# Reshaping a minibinder against the UPF0251 protein B4O97_04885

The surface this binder covered on B4O97_04885, a bacterial UPF0251 protein, was made of helices bordered by loops and strands. The binder was a 73-residue chain with three helices.

Target sequence: MHNSEIPGSRKPGAPRKTRRYRPIGELRRFKPAGIPGSELKRQILHIDEFEAMRLCDLENLSQIEAAETMEVSRGTVQRLLLSGRAKVAGAILRGEMIILDEGEENDE

Starting binder: SLEEAELWAGLFVVTLFRELPKEKGDMSPEEIKELVLRLAEIIFSHYAESDEEREEMMKVGRASVERVVKRYS

Predicted complex (target, then binder):
């Protein structure tokens, strides 16, 4: 039911062309220096949360412009911003490692 | 890399500036800026891999929050 992927759709999954930014591998995690990641608590930041913040908070786009770029609703952008900002602020205040996640859930 | 550090520095400072007033309601934008930058100094000393990187992160963070503060003045 939650897996609505259509058999016979494009193989492999086409990259998201509207997201030509740096390879995620170098931005996948951000942590305090000198402490092994295994010793840090983790804060998961969804890639869409990060992207909304980058567009709105760093590149100064409106929520409508960000929604257009991300191909989601403006309300979705607002939700992503609220959630992402809380996660980032909490992680840096608590000294946690931030891990960017592309949103695939491993429990399914 | 320095580009990665600058990206996170801008996000960290602006995010702190936006989130801290929700907890303390009575601070002016200038007071919030000063608190955020003092916190950033501590935080970036832990995240940066060199003094040069830390100073650049602070420069970017200060510019970012000052831009936001100007919209409040």
């Amino acid at each position: 039911m939650h897996n609505s992927e259509i058999p016979g759709s494009r193989k492999p999954g086409a990259p998201r062309k509207t997201r030509r930014y740096r390879p995620i591998g170098e931005l996948r995690r951000f942590k305090p220096a000198g402490i092994p990641g295994s010793e840090l608590k983790r804060q998961i930041l969804h890639i869409d949360e990060f992207e909304a913040m980058r567009l709105c908070d760093l590149e100064n786009l409106s929520q409508i412009e960000a929604a257009e770029t991300m191909e989601v609703s403006r309300g979705t952008v607002q939700r992503l911003l609220l959630s992402g900002r809380a996660k980032v602020a909490g992680a840096i205040l608590r000294g946690e490692m931030i891990i960017l996640d592309e949103g695939e859930e491993n429990d399914e | 890399s320095l580009e990665e550090a600058e990206l996170w520095a801008g996000l960290f400072v602006v995010t702190l500036f936006r989130e801290l007033p929700k907890e303390k309601g009575d601070m002016s934008p200038e007071e919030i800026k000063e608190l955020v930058l003092r916190l950033a100094e501590i935080i970036f000393s832990h995240y940066a891999e060199s003094d040069e990187e830390r100073e650049e992160m602070m420069k970017v963070g200060r510019a970012s929050v000052e831009r936001v503060v100007k919209r409040y003045s």

Every structure and effect on binding described here was computed, not measured. Each candidate was made from the best design so far, the parent, and compared with it. All changes were in the binder, and target residues are identified as such.

## L7→V and L11→Y

Both leucines lay in helix 1 of the starting design, which had no reliable placement on the target and hence no assignable contacts. The candidate's predicted grip loosened. Its placement was also uncertain, leaving the cause unknown.

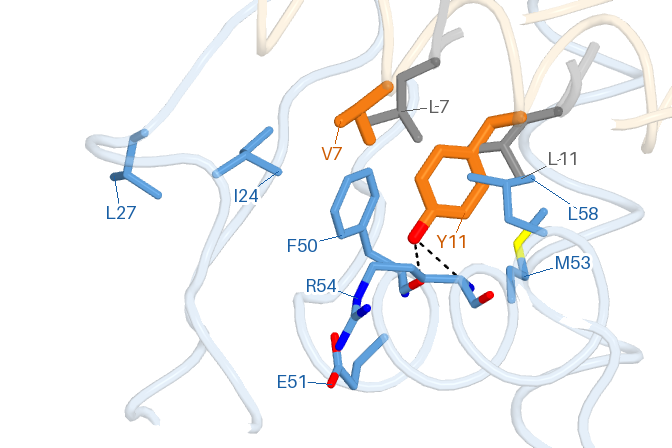
L7→V and L11→Y near target F50, M53 and L58, with old side chains gray, new ones orange and target residues blue. Dashes in these pictures mark polar contacts in a single prediction; the text counts only contacts that most of the models share.

## W8→M

This change swapped a large helix 1 ring, its partners still undefined, for a flexible chain. It was predicted to make a poorer binder. No dependable contacts emerged, though lost aromatic surface was a possible cause.

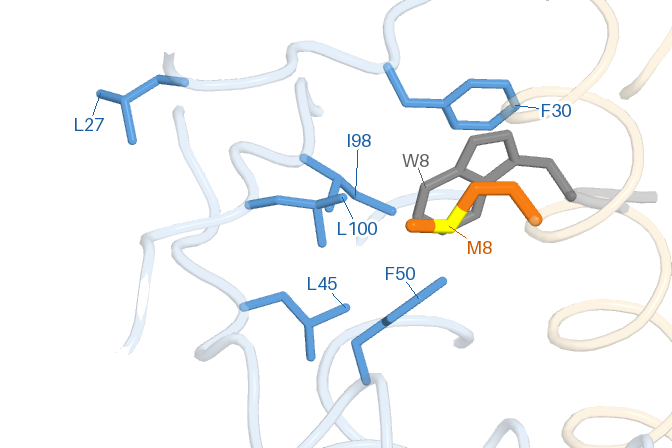
W8→M with target F30, L45, F50 and I98.

## L39→H

A helix 2 leucine, also without assignable contacts, became a more polar histidine. This seemed to favor complex formation, and the candidate became the parent. The binder now had a credible placement, but H39 touched nothing on the target consistently, so its contacts did not explain the gain.

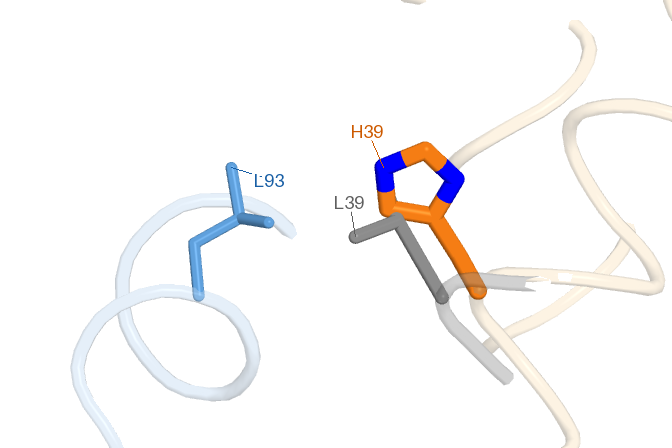
L39→H with target L93.

## F12→K

F12, in helix 1, rested against target F30, V88, I92 and I98. Lysine shifted predicted binding very unfavorably. The placement became unreliable, probably because a charge was ill suited to such greasy surroundings.

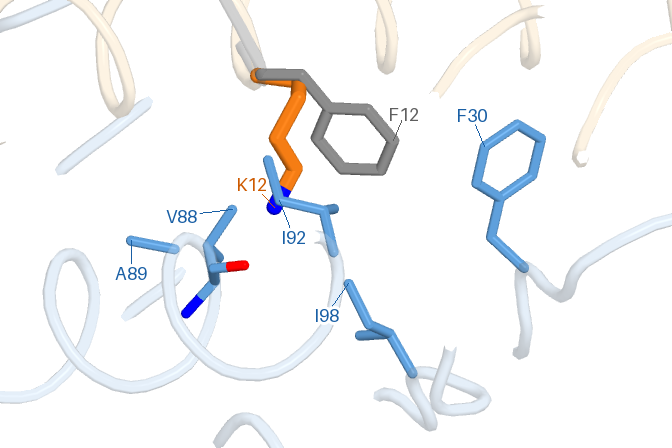
F12→K, laid onto the parent's pose, with target F30, V88, I92 and I98.

## I43→L

I43, in helix 2, leaned on target I92. With leucine, predicted affinity fell. No trustworthy contacts remained. Since the two side chains are similarly hydrophobic, shape may have mattered.

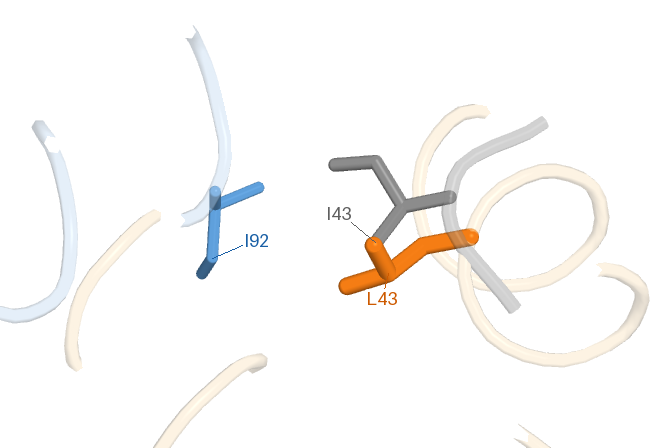
I43→L with target I92.

## I43→A and Y47→M

Along with I43 and its contact with target I92, this candidate changed Y47, which lay against target F30, K31 and P32 and hydrogen-bonded to the backbone of target E96. The pair strongly disfavored modelled binding. The complex became ill defined. Losing the tyrosine ring was a plausible cause, but the changes were not separated.

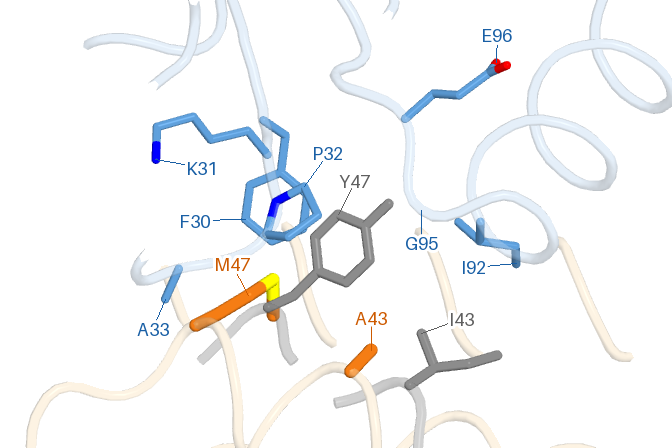
I43→A and Y47→M, laid onto the parent's pose, with target F30, K31, P32, I92 and E96.

## L16→K and E49→D

L16, in helix 1, met target I92, while loop residue E49 only grazed target A33. The predicted grip loosened sharply. The binder had no settled position, perhaps because lysine brought charge to a hydrophobic contact, although the aspartate could have contributed.

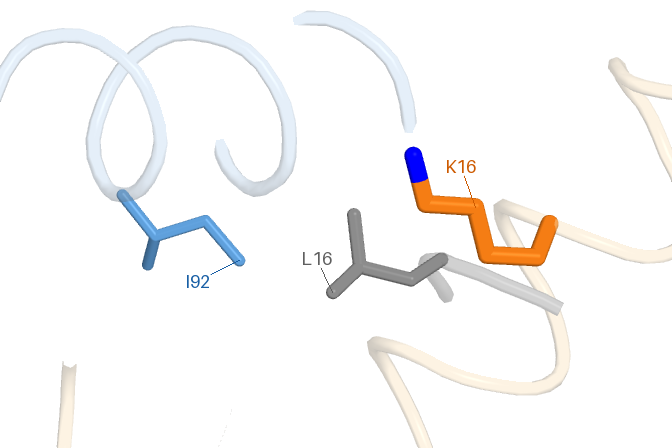
L16→K, laid onto the parent's pose, with target I92.

## L7→S

L7 nestled against target I24, F50 and L58. Serine was predicted to leave a poorer binder. The placement turned doubtful, and a small polar group probably could not cover this hydrophobic patch as leucine had.

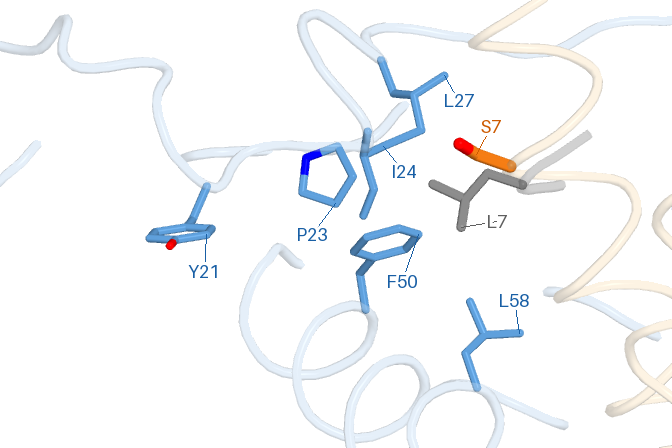
L7→S with target I24, F50 and L58.

## E3→R and A5→Y

Early in helix 1, E3 had no consistent target partner and A5 just brushed target F30. Reversing one's charge and enlarging the other seemed to disfavor complex formation. The resulting arrangement was too uncertain to show why.

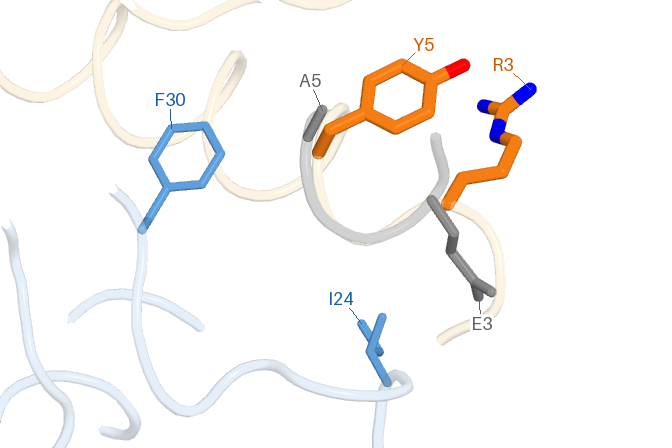
E3→R and A5→Y, laid onto the parent's pose, with target I24 and F30.

## T15→S and D26→E

T15, in helix 1, touched target M53, R85, V88 and A89, whereas loop residue D26 had no lasting contact. Together, the changes shifted predicted binding very favorably, and both were carried forward.

S15 kept only target R85 and V88, and the binder's E26 stayed free of the target. Elsewhere, F12 traded target F30 and V88 for A89 and L93, E19 gained target A86, and L7 left target I24. Removing threonine's methyl group may have let helix 1 settle differently, but neither change was tested alone.

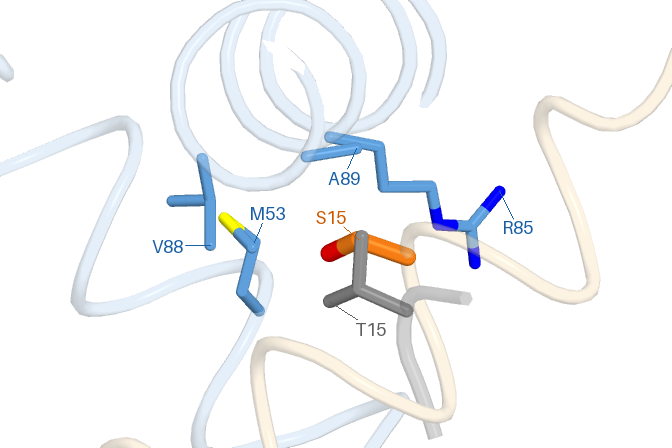
T15→S with target M53, R85, V88 and A89.

## L11→G and A48→N

L11 sat against target F50, M53 and L58, and loop residue A48 skimmed target A33. Predicted affinity fell steeply. No clear docking survived. Glycine removes a side chain and tends to destabilize helices, making it the likelier culprit of the two.

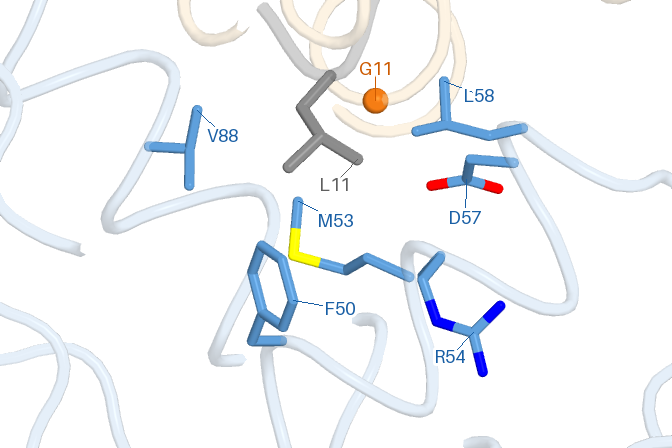
L11→G, laid onto the parent's pose, with target F50, M53 and L58.

## E4→F and L16→V

In helix 1, E4 touched target L27, and L16 now touched target L93. These changes heavily disfavored predicted binding. The new contacts could not be established. Phenylalanine may have crowded its site, or the shorter valine, less suited to helices, may have fallen short of its partner.

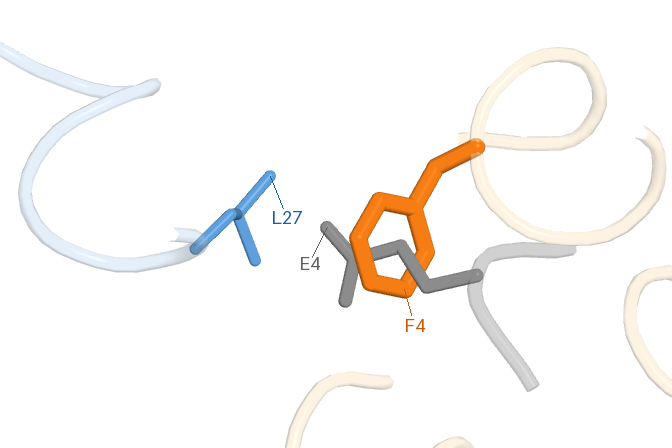
E4→F with target L27.

## E19→K and R71→F

E19 lay along target R85, A86 and A89, while R71, in helix 3, lightly touched target C56 and N60. The modelled grip loosened greatly.

K19 merely grazed target A86 and A89, and F71 found no stable partner. A new salt bridge between the binder's R18 and target D57 did not compensate. Placing a positive charge near target R85 may have hurt, as may the loss of R71.

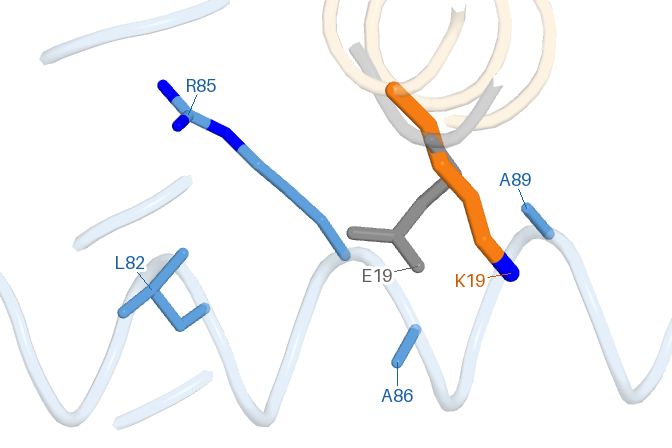
E19→K with target R85, A86 and A89.

## E4→Q and I43→A

E4 still touched target L27, and I43 contacted target I92 and L93. This pair was predicted to make a better binder, and it became the parent.

Q4 reached target E26 as well as L27, while A43 only brushed target I92. L16 gained target A89 as E19 lost it, H39 met target L93, and Y47 added a hydrogen bond to the backbone of target A91. Neutral glutamine may have eased repulsion from target E26, and alanine may have let helix 2 draw closer. I43→A had fared badly alongside Y47→M in an earlier parent, so its own contribution remained unclear.

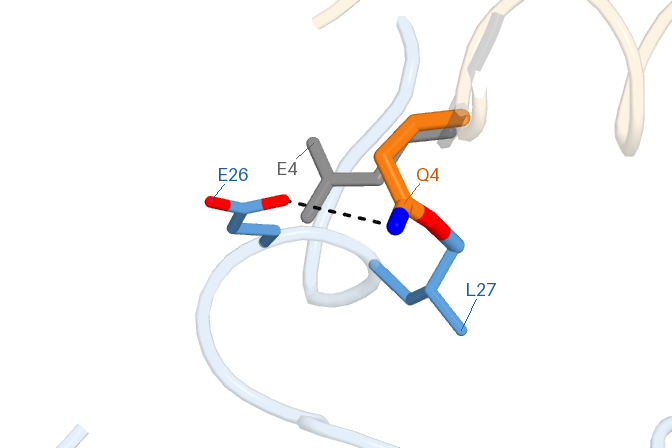
E4→Q with target E26 and L27.

## V65→A

V65, in helix 3, made no sustained contact with the target. Trimming it seemed to disfavor complex formation strongly. The placement became uncertain. Target contacts did not explain this, but valine may have supported the binder's own fold.

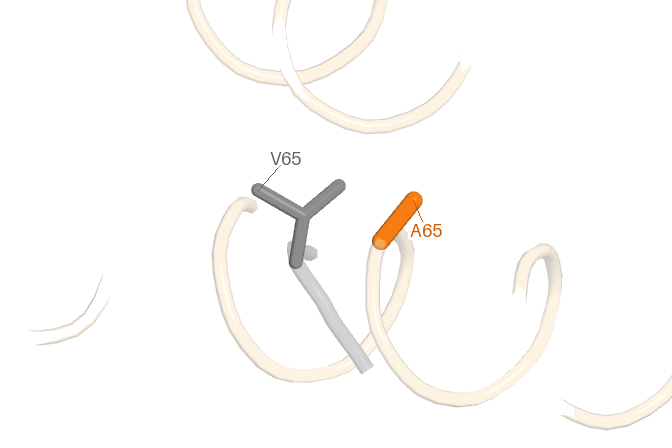
V65→A, with no target residue close enough to be drawn.

## Y47→F and R67→E

Y47 lay against target F30, K31, P32, I92 and G95 and hydrogen-bonded to the target backbone at A91 and E96. R67, in helix 3, grazed target N60. The changes left predicted binding about where it was, and the parent was retained.

F47 kept the packing without the hydrogen bonds, and E67 still grazed target N60. This suggested that the ring mattered more than its hydroxyl.

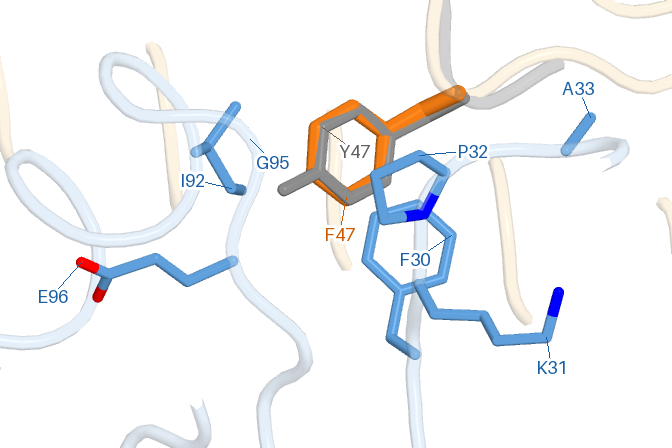
Y47→F with target F30, K31, P32, I92, G95 and E96.

## R18→K and H46→R

R18, in helix 1, pressed against the like-charged target R85. H46, in helix 2, formed a backbone-to-backbone hydrogen bond with target A33. Predicted affinity stayed roughly level, and neither change was kept.

Both interactions persisted, presumably because lysine preserved the charge and the backbone bond needed no particular side chain.

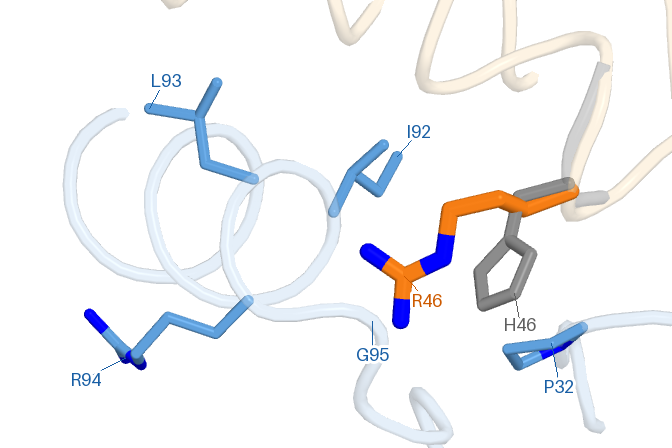
H46→R with target P32, I92, L93, R94 and G95.

## What the predictions favored for this target

The best design carried E4→Q, T15→S, D26→E, L39→H and I43→A. It had a confidently modelled interface and was predicted to bind far better than the start.

Final binder: SLEQAELWAGLFVVSLFRELPKEKGEMSPEEIKELVLRHAEIAFSHYAESDEEREEMMKVGRASVERVVKRYS

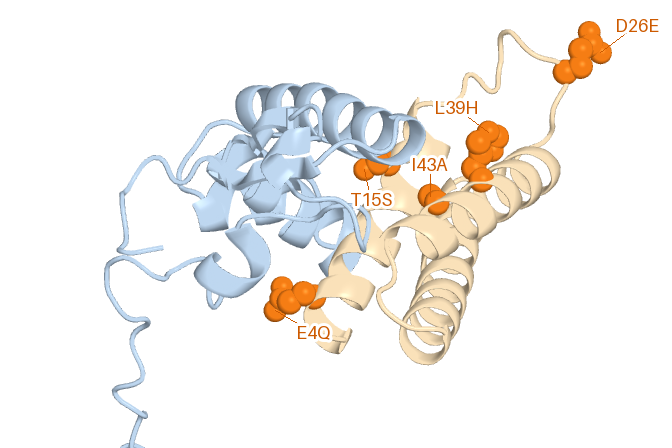
The final complex, with the target pale blue, the binder pale orange and side chains differing from the start shown as orange spheres.

Helix 1 carried most of the interface, and the predictions favored keeping its large hydrophobic side chains. L7 and L11 covered the patch around target F50, W8 met target F30, L45, F50 and I98, and F12 and L16 lay on target A89 and L93. Its polar contacts suited a neutral Q4 near target E26, and a small S15 and acidic E19 beside target R85, though these preferences came from paired changes.

In helix 2, the predictions favored an aromatic ring at position 47, against the target's F30–P32 loop, with the hydroxyl apparently optional. Histidine was preferred to leucine at 39, and alanine served at 43 in combination with Q4. The predictions argued against putting charge into the hydrophobic face, shrinking its side chains, or trimming V65, even though that residue had no steady hold on the target.